# Designing a minibinder for a DUF4440 protein

The target is a DUF4440 domain-containing protein from Amycolatopsis.

Target sequence: METFEELLARWRDADAGGDTEALAPLLADGFRGDGPAGRVLGKAGWPGRVPAGAFRWTRLQVTPSVGVATGHRDGVACTVVAERRDGRWLVVNVQRGS

Starting binder: MLDDKLSLEEKKAIVYNTIQNLGFYPFDPPVLHISEDENPVVVIFKPKKPKSKKKKKKLKKKLKKFLKKLKKKLSKYFKEVLIVVLE

The two are predicted to dock like this:
Amino acid sequence: METFEELLARWRDADAGGDTEALAPLLADGFRGDGPAGRVLGKAGWPGRVPAGAFRWTRLQVTPSVGVATGHRDGVACTVVAERRDGRWLVVNVQRGS
Amino acid sequence: MLDDKLSLEEKKAIVYNTIQNLGFYPFDPPVLHISEDENPVVVIFKPKKPKSKKKKKKLKKKLKKFLKKLKKKLSKYFKEVLIVVLE
């Protein structure tokens, strides 16, 4: 089964490539992520409306059901949260720092 | 530990009430992610940057103390507590 870190790497690569078709299935149905102009976007909107970005994490915090990666996306502090649902890791939240 | 029958909204209320009862830090409200199945909680704070070095040092000390207290209090209710301070 795919681990949190393996899911996170796929998300990072899809994000960096601007690959909306690869990105969308990595997001949970209730996904909420920071987008342009401070807008909060769901699973249908975050892919495609948010330009490609280069996420690098420096810290991982992982439990059996939730994982958090903290780092920078294009030089801005960023946190990516994933949750394990029905044996699968999915990204549930992306938060952008000021 | 929390009763398995608590709703998501009840769990969120525990977190927000705990933060308010500490009565310390004028944050924007944190972002919460709570797993329905296993009661880990992720609390994401986005504190405002202080304007001066003195205010930054003072804020850092207060924040460290606040986060320690918050984690201790939330650990009474949640199996795992992950707290993130994001810039």

All structures and binding changes here are computed predictions, not measurements.

## 1. Mutant L86N

Q: Is L86N predicted to make this a better binder?

A: No, a worse one. Leu86, on the binder's third strand, packs against target Ala77, Cys78, Thr79 and Gln95 through Gly97. Asparagine trades that packing for hydrogen bonds to Thr79 and the Cys78 backbone, while binder Ile44 loses target Gln95. The polar bonds apparently fail to repay the lost packing. The starting design remains the incumbent, the best so far.

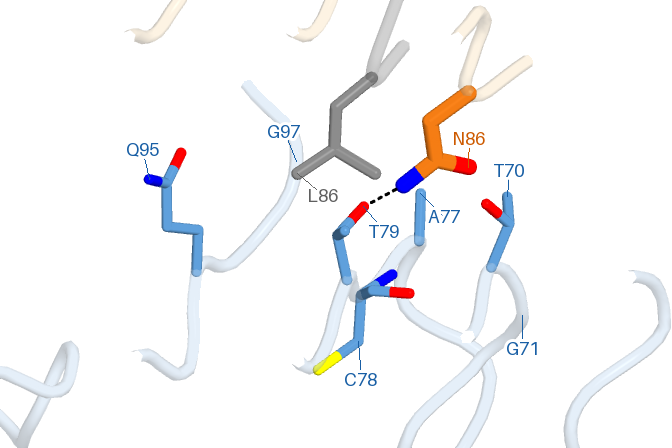
L86N near target Cys78, Thr79 and Gln95, with the old side chain gray, the new one orange and target residues blue. Throughout, dashed lines are the polar contacts of just the one model drawn; the description keeps to bonds found in a majority of the models.

## 2. Mutant V31Y, E38Q, I44V, L82S

Q: Do V31Y, E38Q, I44V and L82S together improve predicted recognition of the target?

A: No, it worsens sharply, and no reliable complex emerges. In the incumbent, strand residues Val31 and Ile44 rest on target Gln95, Leu82 rests on target Gln61 and Thr63, and loop residue Glu38 is peripheral. Crowding by tyrosine or lost hydrophobic packing with serine could be responsible, but the mutations cannot be separated.

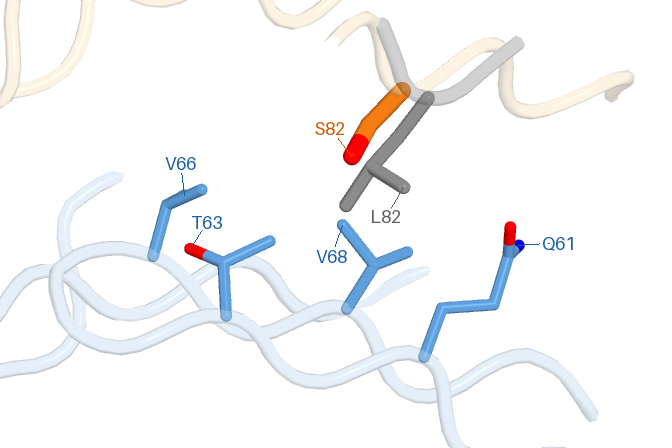
L82S overlaid on the incumbent's pose, near target Gln61, Thr63, Val66 and Val68.

## 3. Mutant L86I

Q: I need a binder at least as good as the incumbent. Is L86I expected to clear that bar?

A: No, it falls far short, with no dependable binding arrangement. Isoleucine is as hydrophobic as leucine but branches nearer the backbone, which may not suit the space between target Thr79 and Gln95. Leu86 stays.

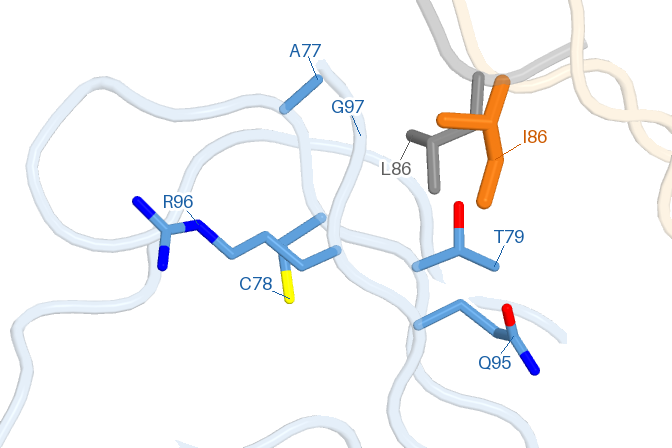
L86I beside target Ala77 through Thr79 and Gln95 through Gly97.

## 4. Mutant L8V, K46Y, V84A, L86N

Q: After L8V, K46Y, V84A and L86N, is the binder predicted to bind more or less avidly?

A: Much more avidly, and this mutant becomes the incumbent. In a binder loop, Lys46 forms a salt bridge with target Asp34 and hydrogen bonds to Gln95 and the Arg96 backbone. Tyr46 instead packs on target Ala77 and Gly97 and hydrogen-bonds to Thr79 and Gln95. Binder Asn86 packs on target Thr70 and bonds to Thr79 and the Gly71 and Cys78 backbones.

Binder Ile44 shifts from target Gln95 to Thr79, and the backbone of binder Ile83 gains a hydrogen bond to target Gln61. Position 84, on the third strand, only grazes the target before and after, and helical position 8 makes no lasting contact.

Since L86N alone hurts, context matters. Tyrosine may cover the surface that leucine vacates, though no single mutation can be credited.

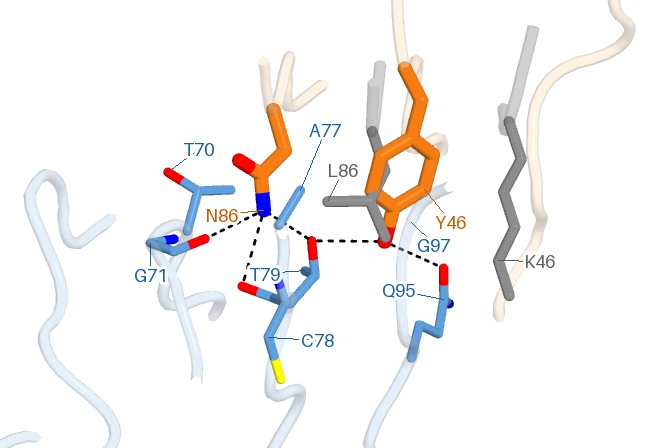
L86N and K46Y among target Thr70, Gly71, Ala77, Cys78, Thr79, Gln95 and Gly97.

## 5. Mutant N39E

Q: Does predicted binding go down after N39E?

A: Yes, steeply. Binder loop residue Asn39 brushes target Glu83, whereas glutamate brushes Ser65, and the binder shifts. Binder Glu36 gains bonds to target Glu83 and Arg85, and binder Val41 meets target Val66. However, binder His33, Pro40 and Val42 lose their packing on target Val81, Val66 and Val68, respectively. Repulsion from Glu83 may drive this displacement. Asn39 stays.

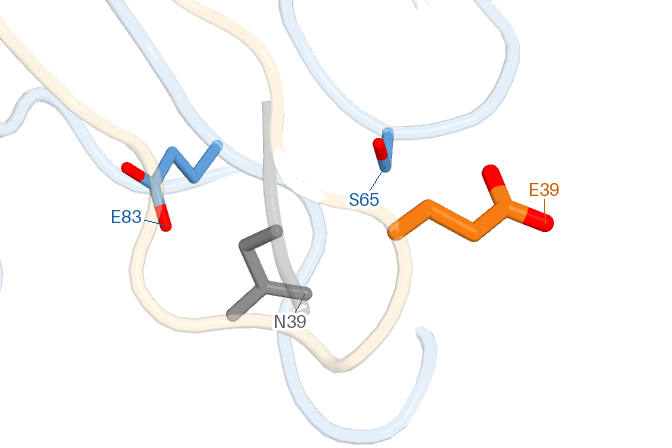
N39E with target Ser65 and Glu83.

## 6. Mutant I44V

Q: Going by the predictions, would I regret ordering I44V?

A: No, it improves binding and becomes the incumbent. On the binder's second strand, Ile44 packs on target Thr79, while valine reaches both Thr79 and Gln95. Binder His33 also gains contact with target Asn93. Removing one carbon may let the strand settle more snugly. I44V also appears in mutant 2, so a losing combination can contain a useful mutation.

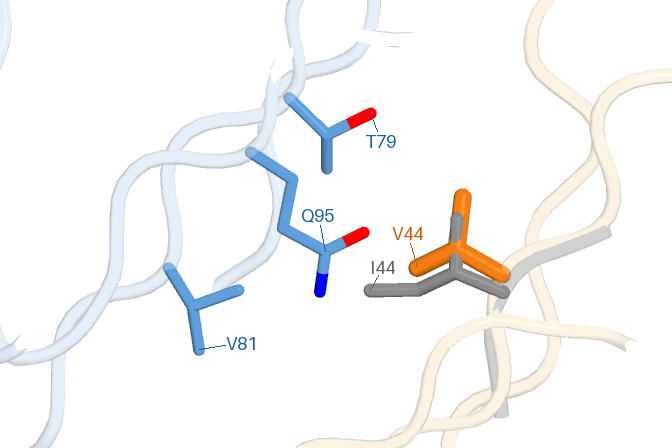
I44V near target Thr79, Val81 and Gln95.

## 7. Mutant N86M

Q: Does N86M make a better binder in the predictions?

A: No, a much worse one, with no credible placement on the target. Methionine cannot reproduce the hydrogen bonds from binder Asn86 to target Gly71, Cys78 and Thr79. With binder Tyr46 present, this site seems to want a polar group. Asn86 stays.

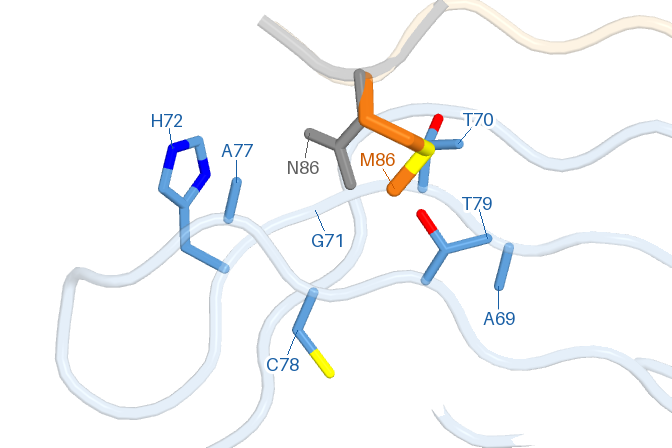
N86M overlaid on the incumbent's pose, near target Thr70, Gly71, Cys78 and Thr79.

## 8. Mutant S35H

Q: Does S35H confer improved recognition in the modelled complex?

A: No, recognition worsens greatly. Binder loop residue Ser35 only skims target Glu83. Histidine packs on it and hydrogen-bonds to it, but binder His33 loses target Asn93. The ring may be too bulky for the loop to sit well, although the contacts hardly explain so large a drop. Ser35 stays.

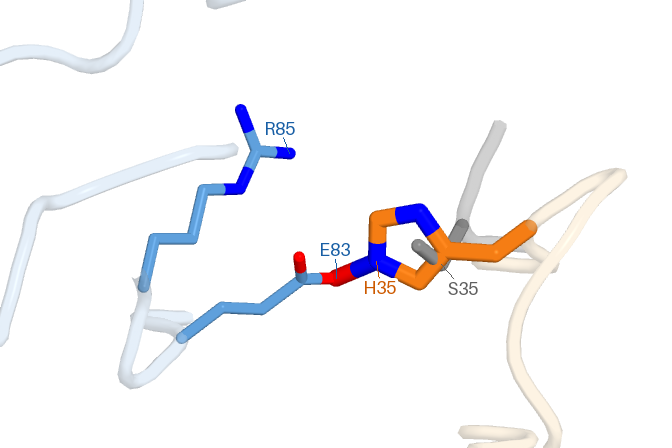
S35H beside target Glu83 and Arg85.

## 9. Mutant N86S

Q: Is N86S predicted to be at least as good as the incumbent?

A: No, it falls far short, and its position on the target is uncertain. Serine is polar, but its short hydroxyl side chain probably cannot span target Gly71, Cys78 and Thr79 as the amide does. Polarity alone seems insufficient, and Asn86 stays.

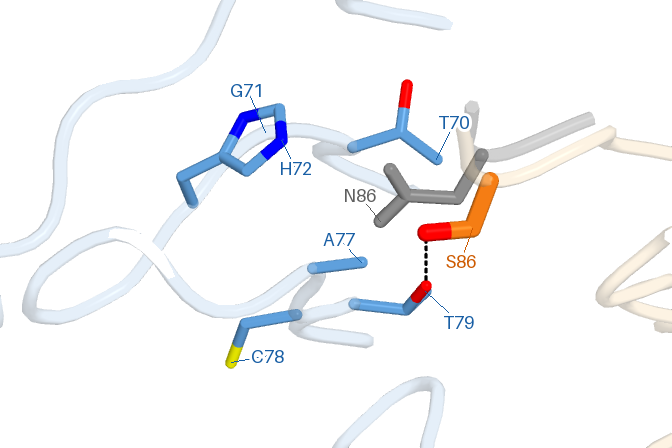
N86S near target Thr70, Gly71, Cys78 and Thr79.

## 10. Mutant E87F

Q: After E87F, is modelled binding more or less avid?

A: Apparently neither. The binder's terminal Glu87 lies at the fringe of target His72, and phenylalanine merely grazes His72 and Ala77. The ring seems to find little surface to bury against, so Glu87 stays.

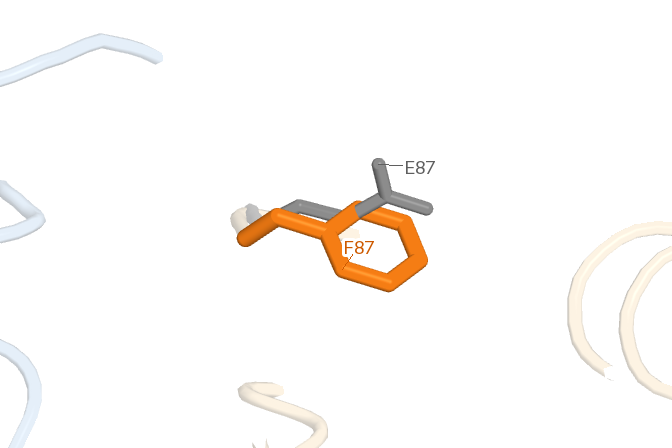
E87F, with no target residue close enough to be drawn.

## 11. Mutant S35Y

Q: After S35Y, does the predicted binding go down?

A: Yes, a long way. Like histidine, tyrosine turns this loop position's faint contact with target Glu83 into packing and a hydrogen bond. Meanwhile, binder His33 and Glu80 lose hydrogen bonds to target Glu83 and Thr63, respectively, and binder Val42 leaves target Val81. Both rings tried here disturb other contacts, suggesting that position 35 should be small. Ser35 stays.

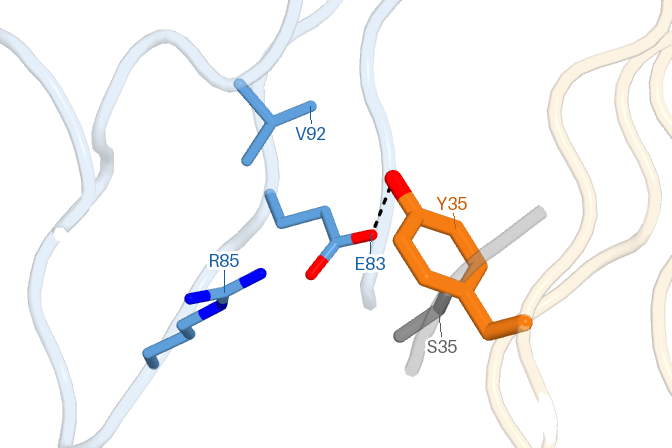
S35Y near target Glu83, Arg85 and Val92.

## 12. Mutant E80V

Q: Is E80V something I'd regret ordering, binding-wise?

A: Not really; predicted binding is about the same. Glu80, on the binder's third strand, hydrogen-bonds to target Thr63 and Ser65, while valine only brushes them and Val66. Those bonds may be worth little because water competes for them at this target loop. With nothing gained, Glu80 stays.

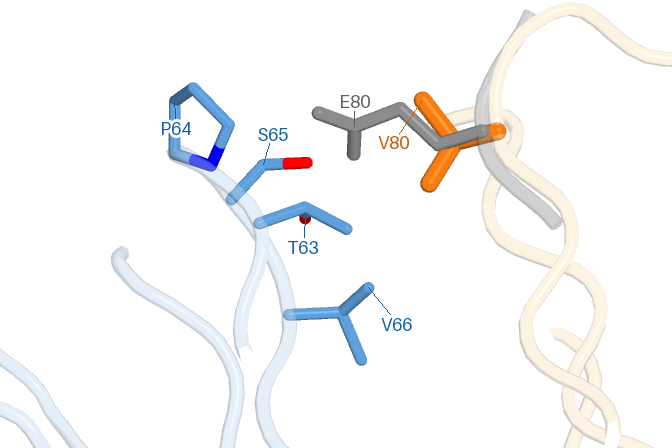
E80V beside target Thr63, Pro64, Ser65 and Val66.

## 13. Mutant E38K, P40I, E80F, N86Y

Q: Are E38K, P40I, E80F and N86Y together predicted to make a better binder?

A: No, a far worse one, and it sits differently. Binder Tyr86 packs on target Thr70, Gly71, His72 and Ala77 and bonds to His72, replacing asparagine's hydrogen bonds. Binder Phe80 loses glutamate's bonds, Ile40 rests on target Val66 as proline does, and position 38 still has no steady partner. Binder His33 leaves target Asn93, and the bonds from binder Tyr46 and Ile83 to target Gln95 and Gln61 disappear. Mutants 7 and 9 make N86Y a suspect, but it is not isolated. The incumbent stands.

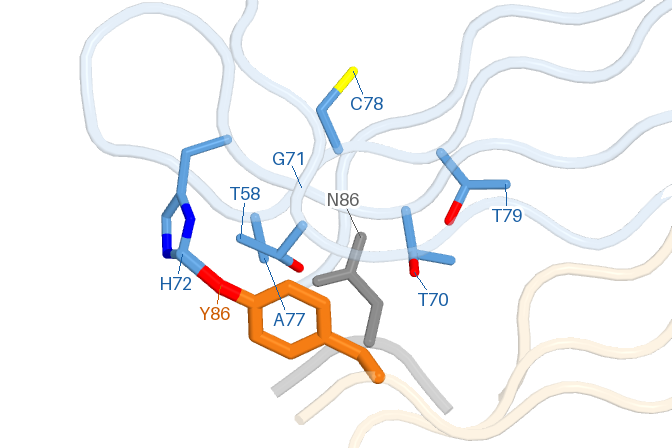
N86Y near target Thr70, Gly71, His72 and Ala77.

## 14. Mutant Y46E

Q: Does Y46E improve predicted recognition?

A: No, it worsens drastically, leaving no trustworthy complex. Glutamate removes the binder ring that packs on target Ala77 and Gly97 and the hydroxyl that can bond to Thr79 and Gln95. It may also be repelled by target Asp34, the original lysine's partner. Tyr46 stays.

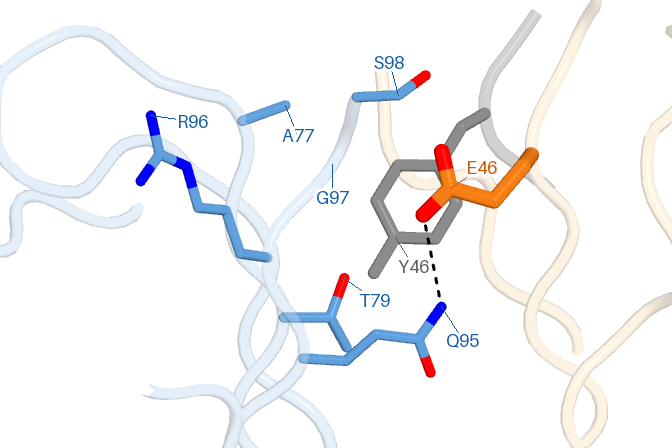
Y46E near target Ala77, Thr79, Gln95 and Gly97.

## 15. Mutant A84V

Q: I need to match the incumbent. Is A84V expected to clear that bar?

A: Yes, it roughly matches it. Valine packs on target Gln61, Val68 and Thr70, which binder Ala84 only skims. However, binder Glu80 and Ile83 lose their bonds to target Thr63 and Gln61, and binder Asp37 approaches the like-charged target Glu83. These effects may cancel. Ala84 stays, though this reversal suggests that V84A contributes little to mutant 4's gain.

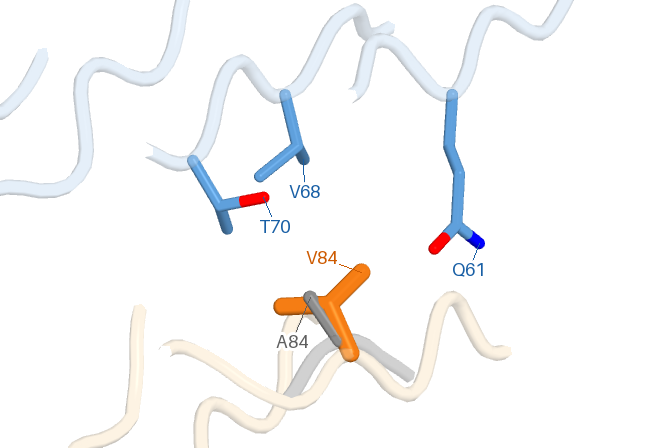
A84V with target Gln61, Val68 and Thr70.

## 16. Mutant K79E

Q: After K79E, is the binder expected to bind more or less avidly?

A: Neither, it seems. Position 79 lies in a binder loop, and neither residue keeps contact with the target, so the charge reversal probably has little to act on. Lys79 stays.

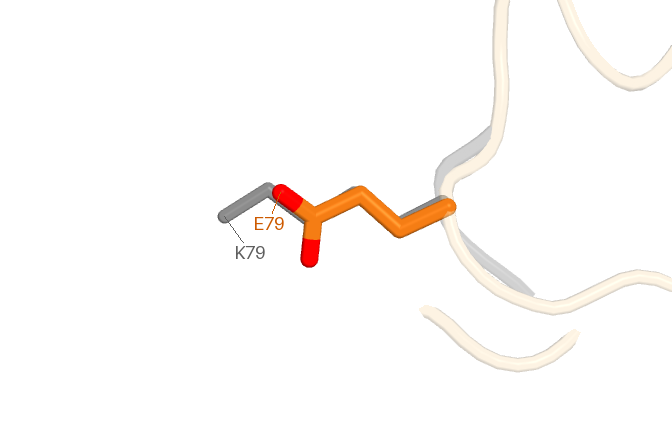
K79E, with no target residue near enough to show.

## 17. Mutant P40A

Q: Does P40A send predicted binding down?

A: No, it goes up instead, making this the incumbent. On the binder's second strand, alanine packs on target Val66 just as proline does. The changes lie nearby: binder Ser35 now packs on target Glu83, and binder Glu36 packs on target Arg85 and bonds through its backbone to Glu83. Binder His33 gives up target Asn93. Removing proline's backbone constraint may let the preceding loop lie closer to the target.

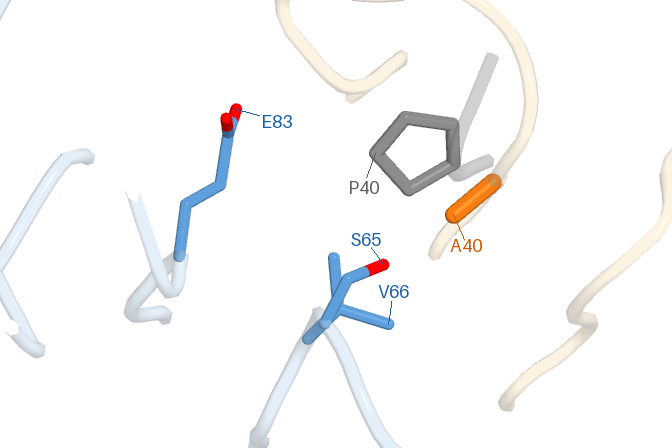
P40A near target Ser65, Val66 and Glu83.

## 18. Mutant E36K, Y46F, E80Q, L82A

Q: Would the predictions make me regret ordering E36K, Y46F, E80Q and L82A together?

A: Probably; binding gets worse. Binder Lys36 keeps its backbone bond and packing but loses glutamate's salt bridge to target Arg85. Binder Phe46, lacking a hydroxyl, loses the bonds to target Thr79 and Gln95 and packs on Gln95 through Gly97. Binder Gln80 preserves glutamate's contacts.

Binder Leu82 covers target Gln61 through Thr63 and Val66 through Val68, a patch that alanine scarcely reaches. Binder Val44 and Ala84 also lose target Gln95 and Val68, while binder Asn86 gains target Ala77. E36K, Y46F and L82A are all plausible causes, and the incumbent stands.

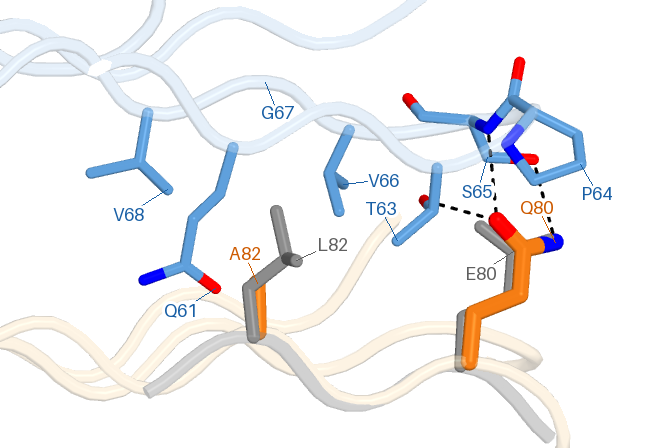
E80Q and L82A along target Gln61, Thr63, Ser65, Val66 and Val68.

## 19. Mutant K79E

Q: With Ala40 now in place, is K79E predicted to make a better binder?

A: No, it is essentially no different. As before, this binder loop position has no lasting target partner with either charge. Lys79 stays.

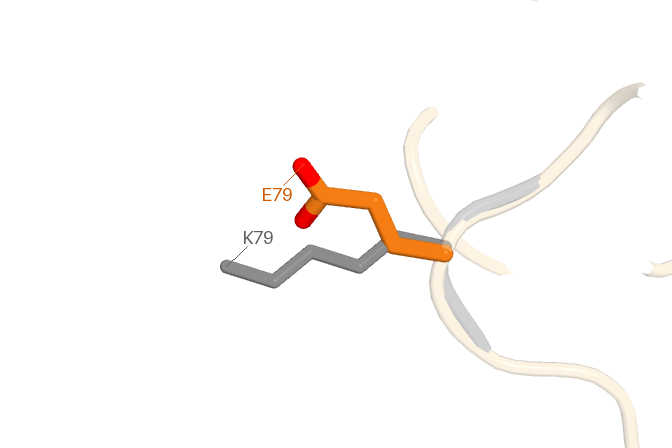
K79E in the Ala40 binder, with no target residue close enough to be drawn.

## What the target wants

The best design is mutant 17, carrying L8V, P40A, I44V, K46Y, V84A and L86N. It is predicted to bind far better than the start, with a confidently modelled interface.

Final binder: MLDDKLSVEEKKAIVYNTIQNLGFYPFDPPVLHISEDENAVVVVFYPKKPKSKKKKKKLKKKLKKFLKKLKKKLSKYFKEVLIAVNE

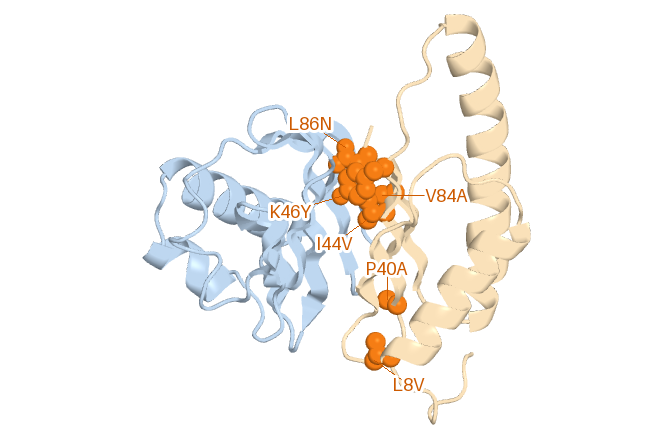
The final complex, with the target pale blue, the binder pale orange and side chains that differ from the start as orange spheres.

The predictions favor binder Tyr46 and Asn86 together around target Thr79. Tyrosine supplies packing and hydrogen bonds, while asparagine's amide reaches the target backbone at Gly71 and Cys78. Asparagine in the original setting loses to leucine.

They also favor compact hydrophobic residues on the binder's second strand: Ala40 against target Val66, Val42 against Val66, Val68 and Val81, and Val44 against Thr79 and Gln95. Binder Leu82 appears to supply broad packing near target Gln61, though it is never changed alone. Around target Glu83 and Arg85, the preferred design uses binder His33 as a hydrogen-bond partner, a small Ser35 and an acidic Glu36.

The predictions argue against rings at binder position 35, glutamate at 39 or 46, and replacing Asn86 with methionine or serine once Tyr46 is present. Binder positions 79, 80, 84 and 87 tolerate the single mutations tried but gain nothing from them.